# Mutational analysis of a nanobody against ABC-three component system middle component 7

The target is ABC-three component system middle component 7 from Selenomonas, possibly a single domain of it: MRFPSKFTPYANSIFIYFPKILSLLNERDRTPAELIDELQIEAQELGDFISALNCLYALRQIDFNEKGMALHYVDKT

The starting binder is a 115-residue nanobody: EVQLVESGGGLVQAGESLRLSCAASGSIFNILAMGWYRQPPGKQREGVAAILSTGSTNYAESVKGRFAISKANAKNTVYLQMNSLRPEDTAVYYCKVQLFLGEYWGQGTQVTVSS

Here is the predicted structure of the unmutated complex.
């Protein structure tokens, strides 16, 4: 029995960014550009990385900080 | 919002060079990437080159070694140096700017390479 392999690999690839993004934002607020630099995101990864950020934003896990310049982890521990 | 001003297109002979530029203005805080796409006559738009805020670059295989993307951070401007142009490089070239919550496209500039 075969599942749709295209959808499954794509979903798994964006989820790998979630703990990395949240770990950095747990330390302090960071701009998306700072996240790209510190996670060493390459140009071919950018689409998946943006999708991961947008997903975290839609799930209300991250938001812009008060000045709107950096991302903030909403429920950090 | 973001405004993009493209320039540098035109008509050239095969083997010659062109340099495209694209200046971004407006709400351009936190640009993550800038790049170039092209649409050849009767074909779908395809990626040409991209440069990230970190300086990391990516090129379509068909242009590697001939095209070079660069940026001037102080001007929020991206450049595409196109060397050793071929008739198959003929297309409308579009600048793209990627932000976290959006992407923006230029209006396109025609590049025509005659044999």
């Amino acid at each position: 029995m075969r599942f749709p392999s295209k959808f499954t690999p794509y979903a798994n690839s964006i989820f790998i960014y979630f703990p990395k993004i949240l770990s950095l934002l747990n330390e302090r607020d960071r701009t998306p550009a700072e996240l790209i630099d510190e996670l060493q995101i390459e140009a071919q990864e950018l689409g998946d990385f943006i999708s991961a950020l947008n997903c975290l934003y839609a799930l209300r896990q991250i938001d812009f900080n008060e000045k709107g310049m950096a991302l903030h982890y909403v429920d950090k521990t | 919002e973001v405004q993009l001003v493209e320039s540098g297109g035109g008509l050239v002979q095969a083997g010659e060079s062109l340099r495209l530029s694209c200046a971004a203005s407006g709400s351009i805080f936190n640009i993550l990437a800038m790049g170039w796409y092209r649409q050849p006559p009767g074909k779908q738009r395809e990626g040409v080159a991209a440069i990230l805020s970190t300086g990391s670059t990516n090129y379509a295989e068909s242009v590697k070694g001939r095209f070079a993307i660069s940026k001037a951070n102080a001007k929020n401007t991206v450049y595409l140096q196109m060397n050793s142009l071929r008739p198959e490089d003929t297309a409308v070239y579009y600048c793209k700017v990627q932000l976290f919550l959006g992407e923006y496209w230029g209006q396109g500039t025609q590049v025509t390479v005659s044999s």

The target site comprises helical residues (P32, A33, I36, D37, A43, Q44, L46, I50, L53, N54, Y57), strand residues F64 and L71, and loop residues I41, E42 and M69. All three nanobody CDR loops contact it at the start. Numbering is sequential along each chain rather than by an antibody scheme, and all mutations are in the binder. Nothing was measured: every structure and effect on binding is a prediction.

## 1. T54I

Binder T54, in CDR2, packs against target I36 and D37. The predicted effect of T54I on binding is unfavorable. No reliable pose emerges; a small, uncharged polar residue may suit the neighboring acid better than isoleucine does.

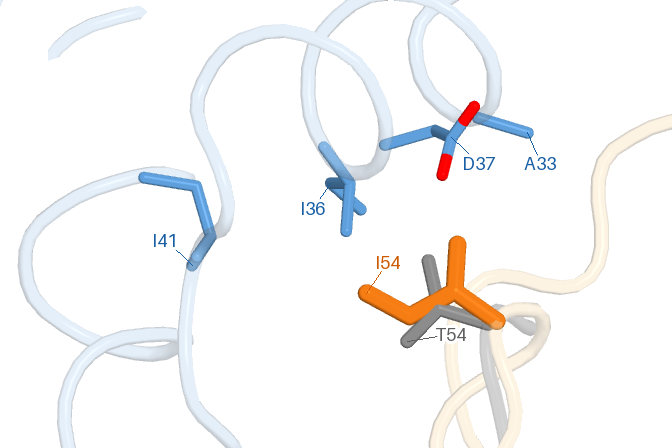
T54I near target I36 and D37, with the old side chain gray, the new one orange and target residues blue. Throughout, dashed lines are the polar contacts of just the one model drawn; the text counts only contacts that most of the models share.

## 2. T54D/F100W

Binder T54 touches target I36 and D37, while F100, in CDR3, contacts target P32, L53, N54, Y57, F64 and L71. After T54D/F100W, the binder is predicted to hold on more loosely than the current lead, still the starting design. Its placement is uncertain. Aspartate could repel target D37, or tryptophan could crowd the pocket.

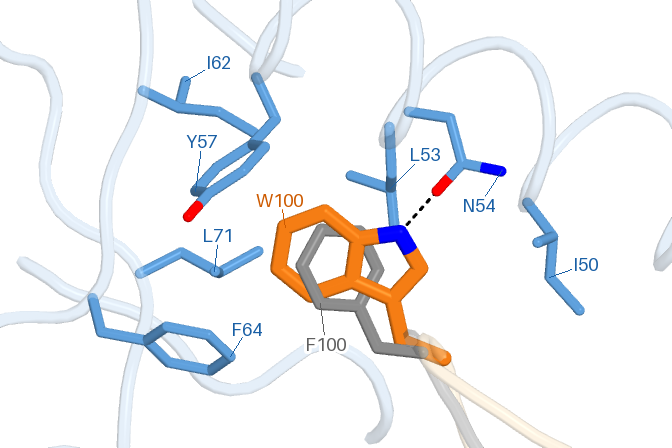
F100W among target L53, N54, Y57 and F64.

## 3. L52F

Binder L52, in CDR2, rests on target A43 and L46. Predicted affinity falls sharply with L52F. The complex is not modelled with confidence, but the ring may be too bulky here.

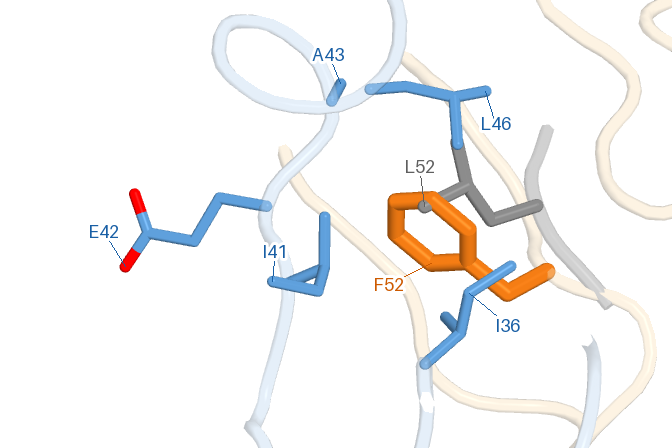
L52F beside target I36, A43 and L46.

## 4. A33V/L52V

Binder A33, in CDR1, grazes target L46, and binder L52 contacts target A43 and L46. In the model, A33V/L52V seems to hurt binding. No dependable pose results. Valine may be too short at 52 or too large at 33.

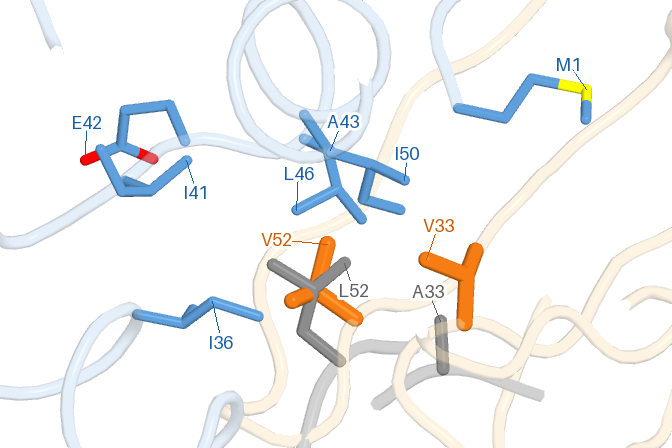
A33V and L52V near target A43, L46 and I50.

## 5. S53I/L99K

Binder S53, in CDR2, only brushes target A33 and I36; L99, in CDR3, has no persistent target contact. The computed effect on binding is favorable, and S53I/L99K becomes the current lead.

Binder I53 packs against target A33, while K99 remains uninvolved. Binder L32 loses target I50, and binder T54 loses target I36. The added nonpolar packing may help, but the contacts do not clearly explain the gain or single out either mutation.

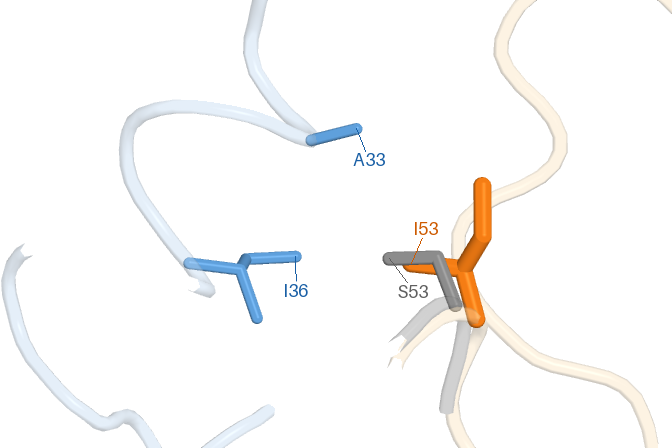
S53I next to target A33 and I36.

## 6. F29S/F100Y

Binder F29, in CDR1, lies against target M69, and F100 now contacts target P32, L53, Y57, F64 and L71. After F29S/F100Y, the binder is expected to grip more tightly than the current lead, and both mutations are carried forward.

Binder S29 makes no lasting contact. Y100 packs against target P32, I50, L53 and F64 and hydrogen-bonds to N54. Binder Q98 gains target I50, while binder L101 loses target Y57. Tyrosine plausibly suits a hydrophobic pocket with a polar edge, although its contribution cannot be separated from that of F29S.

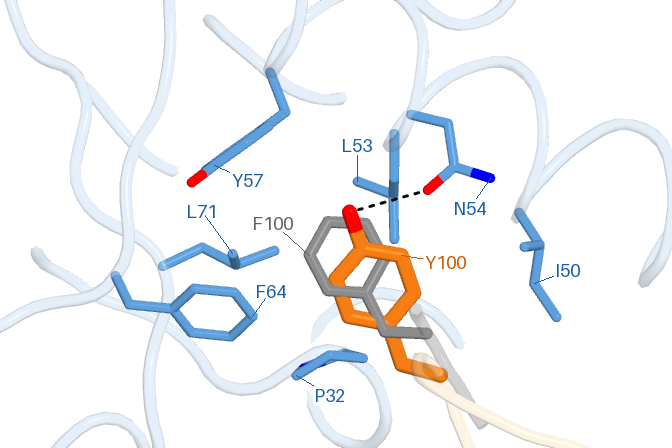
F100Y among target P32, I50, L53, N54 and F64.

## 7. L52F/N58G

In CDR2, binder L52 contacts target E42, A43 and L46, and N58 contacts target A43 and Q44. Predicted affinity drops far below that of the current lead, and no trustworthy pose is obtained. Glycine removes a contacting side chain, but L52F was already damaging alone and could account for the decline.

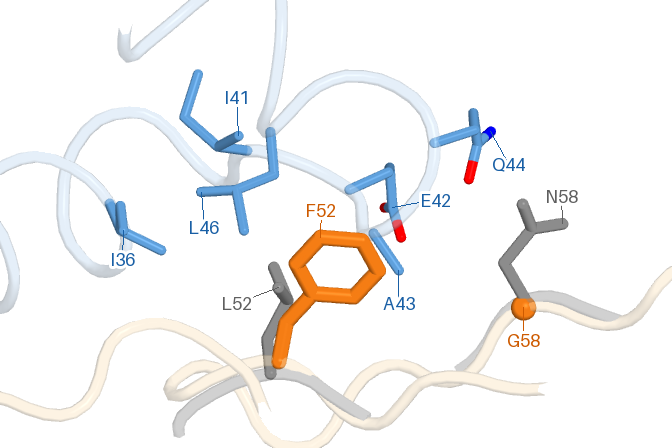
L52F and N58G, overlaid on the earlier design's pose, near target A43, Q44 and L46.

## 8. L101P

Binder L101, in CDR3, packs against target F64. In the model, L101P seems to help binding, and it joins the current lead.

Proline keeps the F64 contact. Binder Q98 gains target L46, and Y100 adds hydrogen bonds to the backbone of target L53 and N54. Proline restricts backbone motion, so it may hold CDR3 in a shape that seats its neighbors better.

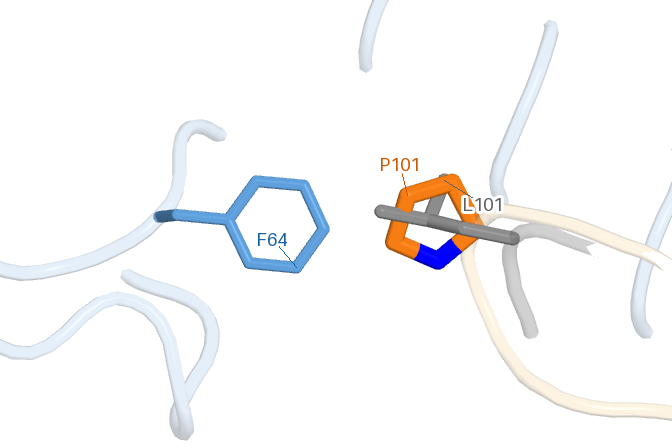
L101P beside target F64.

## 9. T54P/P101Y

Binder T54 touches target D37, and binder P101 touches target F64. The predicted effect of T54P/P101Y is strongly unfavorable, with no well-defined pose. Proline may distort CDR2, while tyrosine may release the restraint on CDR3; either could be responsible.

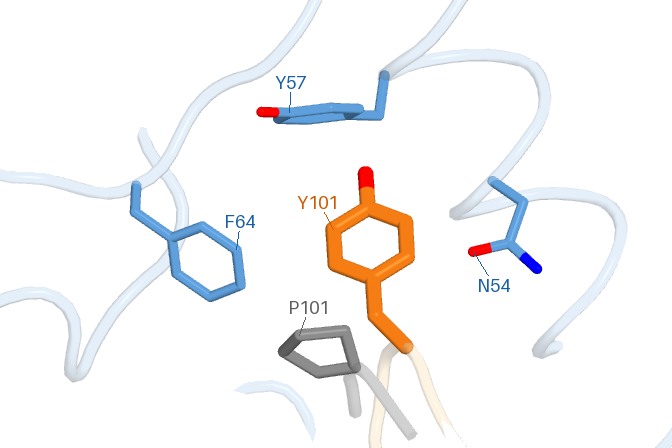
P101Y near target N54, Y57 and F64.

## 10. Y100P

Binder Y100 packs against target P32, I50, L53, N54 and F64, and hydrogen-bonds to N54 and the backbone of L53 and N54. After Y100P, the modelled hold on the target is far looser than the current lead's. The binder cannot be placed reliably, probably because proline offers neither the ring's reach nor its hydroxyl.

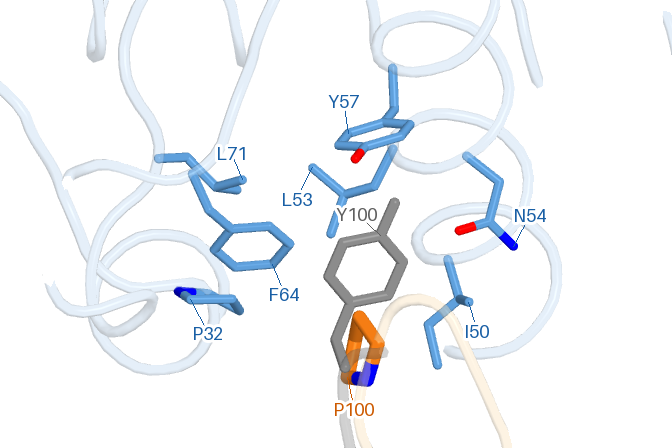
Y100P amid target P32, I50, L53, N54 and F64.

## 11. L32S/Y100S

Binder L32, in CDR1, covers target P32, A33 and I36, while Y100 occupies the pocket by target N54. Computed affinity declines steeply with L32S/Y100S, and the pose is unresolved. Two small serines likely leave hydrophobic surface uncovered, though their individual costs are unknown.

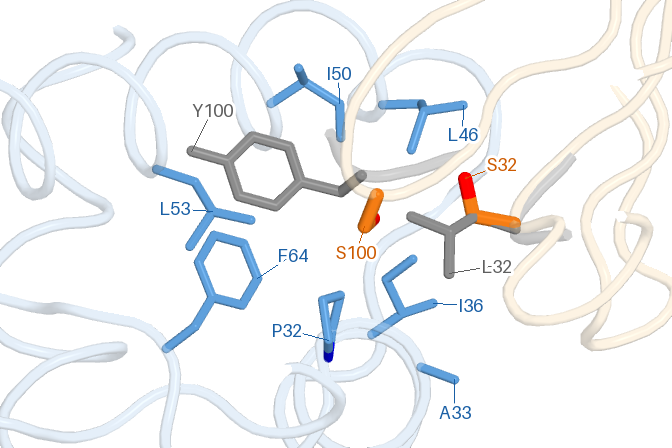
L32S and Y100S, overlaid on the earlier design's pose, near target P32, I36, L53 and F64.

## 12. Y100E

Binder Y100 supplies both packing and hydrogen bonds around target L53 and N54. In the model, Y100E seems to hurt binding severely. Glutamate retains only target P32 and I50 and forms none of those bonds. A charged carboxylate is probably ill-suited to this largely nonpolar pocket.

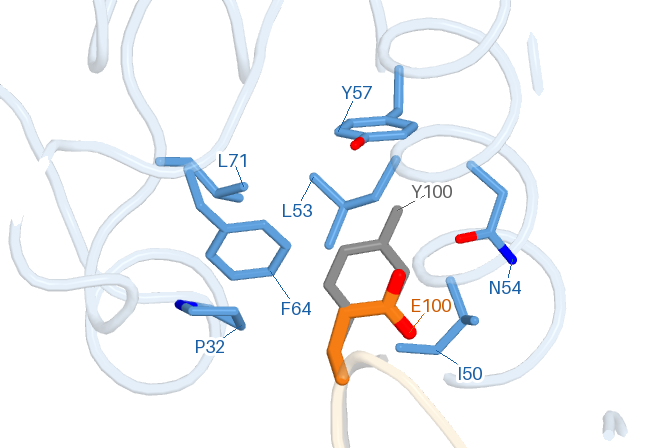
Y100E among target P32, I50, L53 and N54.

## 13. Y100W/P101V

Binder Y100 fills the pocket, with P101 alongside on target F64. The expected effect of Y100W/P101V on binding is unfavorable.

Tryptophan packs against target P32, L53, Y57, F64 and L71 and hydrogen-bonds to N54, but lacks the I50 contact and the backbone bonds. Binder V101 has no stable contact, and Q98 loses target L46. The milder decline suggests that an aromatic residue partly substitutes at 100, and some of the loss may come from removing proline.

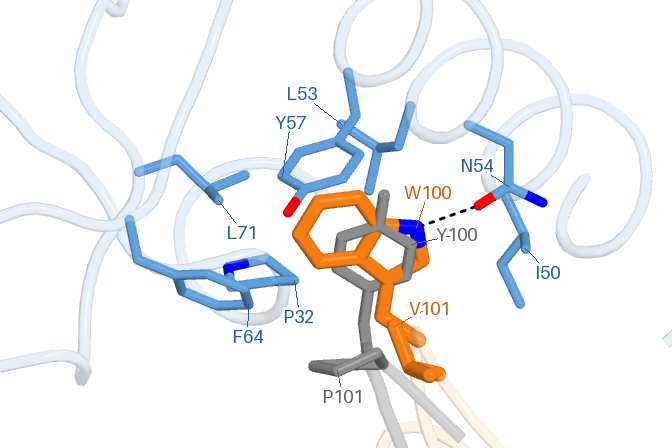
Y100W and P101V near target N54, Y57, F64 and L71.

## 14. N58S

Binder N58 lies against target A43 and Q44. After N58S, the binder is predicted to hold on about as tightly as the current lead, which stays unchanged. Serine keeps both contacts, suggesting that the amide is dispensable.

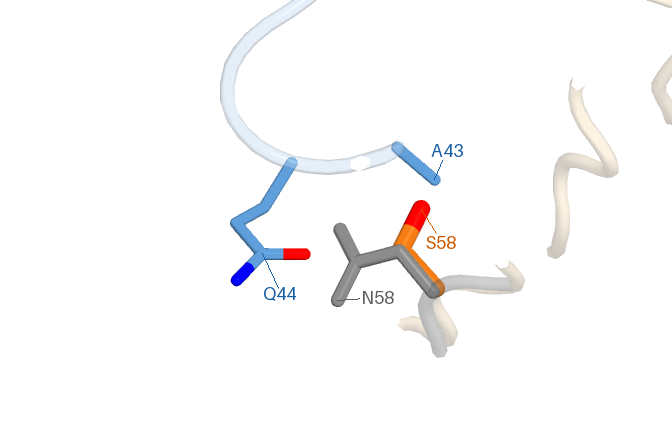
N58S beside target A43 and Q44.

## 15. S56Y

Binder S56, in CDR2, hydrogen-bonds to target E42 and the backbone of A43. Predicted affinity shows a large decline with S56Y. Tyrosine packs against target I41 and E42 but makes neither bond, probably because its hydroxyl sits too far from the binder backbone.

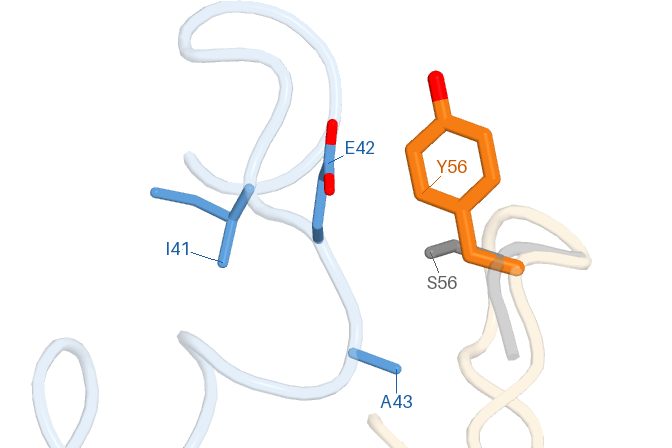
S56Y near target I41, E42 and A43.

## 16. L52F/N58K

Binder L52 contacts target E42, A43 and L46, and binder N58 contacts target A43 and Q44. In the model, L52F/N58K seems to hurt binding greatly.

Phenylalanine adds target I36 and I41, lysine only grazes target Q44, and binder S56 loses both hydrogen bonds. The ring may push CDR2 out of position, consistent with the decline in every L52F variant, although lysine could contribute.

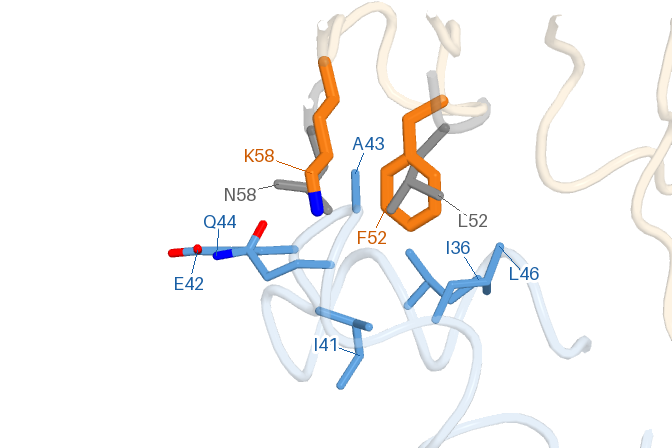
L52F and N58K near target I36, I41, E42, A43, Q44 and L46.

## Final design

The best design comes from trial 8 and carries F29S/S53I/L99K/F100Y/L101P: EVQLVESGGGLVQAGESLRLSCAASGSISNILAMGWYRQPPGKQREGVAAILITGSTNYAESVKGRFAISKANAKNTVYLQMNSLRPEDTAVYYCKVQKYPGEYWGQGTQVTVSS

It is predicted to bind far better than the starting nanobody, with moderate confidence in the modelled interface.

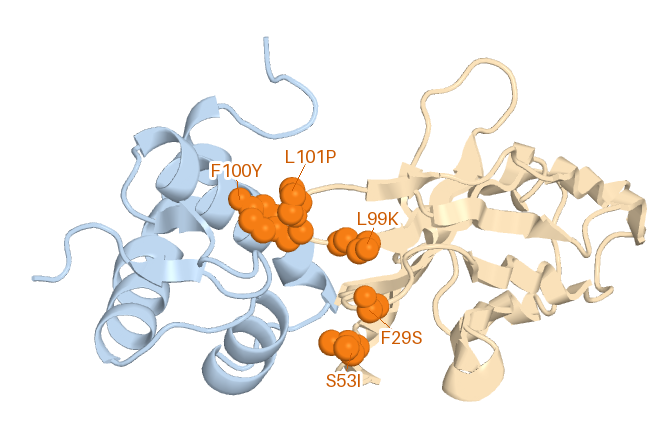
The final complex, with the target pale blue, the binder pale orange and side chains that differ from the start as orange spheres.

## What the target wants from a binder

In CDR3, the predictions favor tyrosine at binder position 100, whose ring packs among target P32, I50, L53 and F64 and which hydrogen-bonds around N54. Proline at 101 appears to support that arrangement, with binder Q98 covering target L46 and I50. In CDR1, leucine at 32 supplies hydrophobic contact with target P32, A33 and I36.

In CDR2, they favor leucine at 52 against target A43 and L46, threonine at 54 beside target D37, and serine at 56 for hydrogen bonds to target E42 and A43. Position 58 accepts asparagine or serine. Binder S29, I53 and K99 arrived in favorable pairs, but none makes a steady contact in the final model, and their individual value is unknown.

The predictions argue against aromatic bulk at 52 or 56, isoleucine at 54, and proline or an acid at 100. Extra packing does not appear to compensate for losing the hydrogen bonds of binder S56.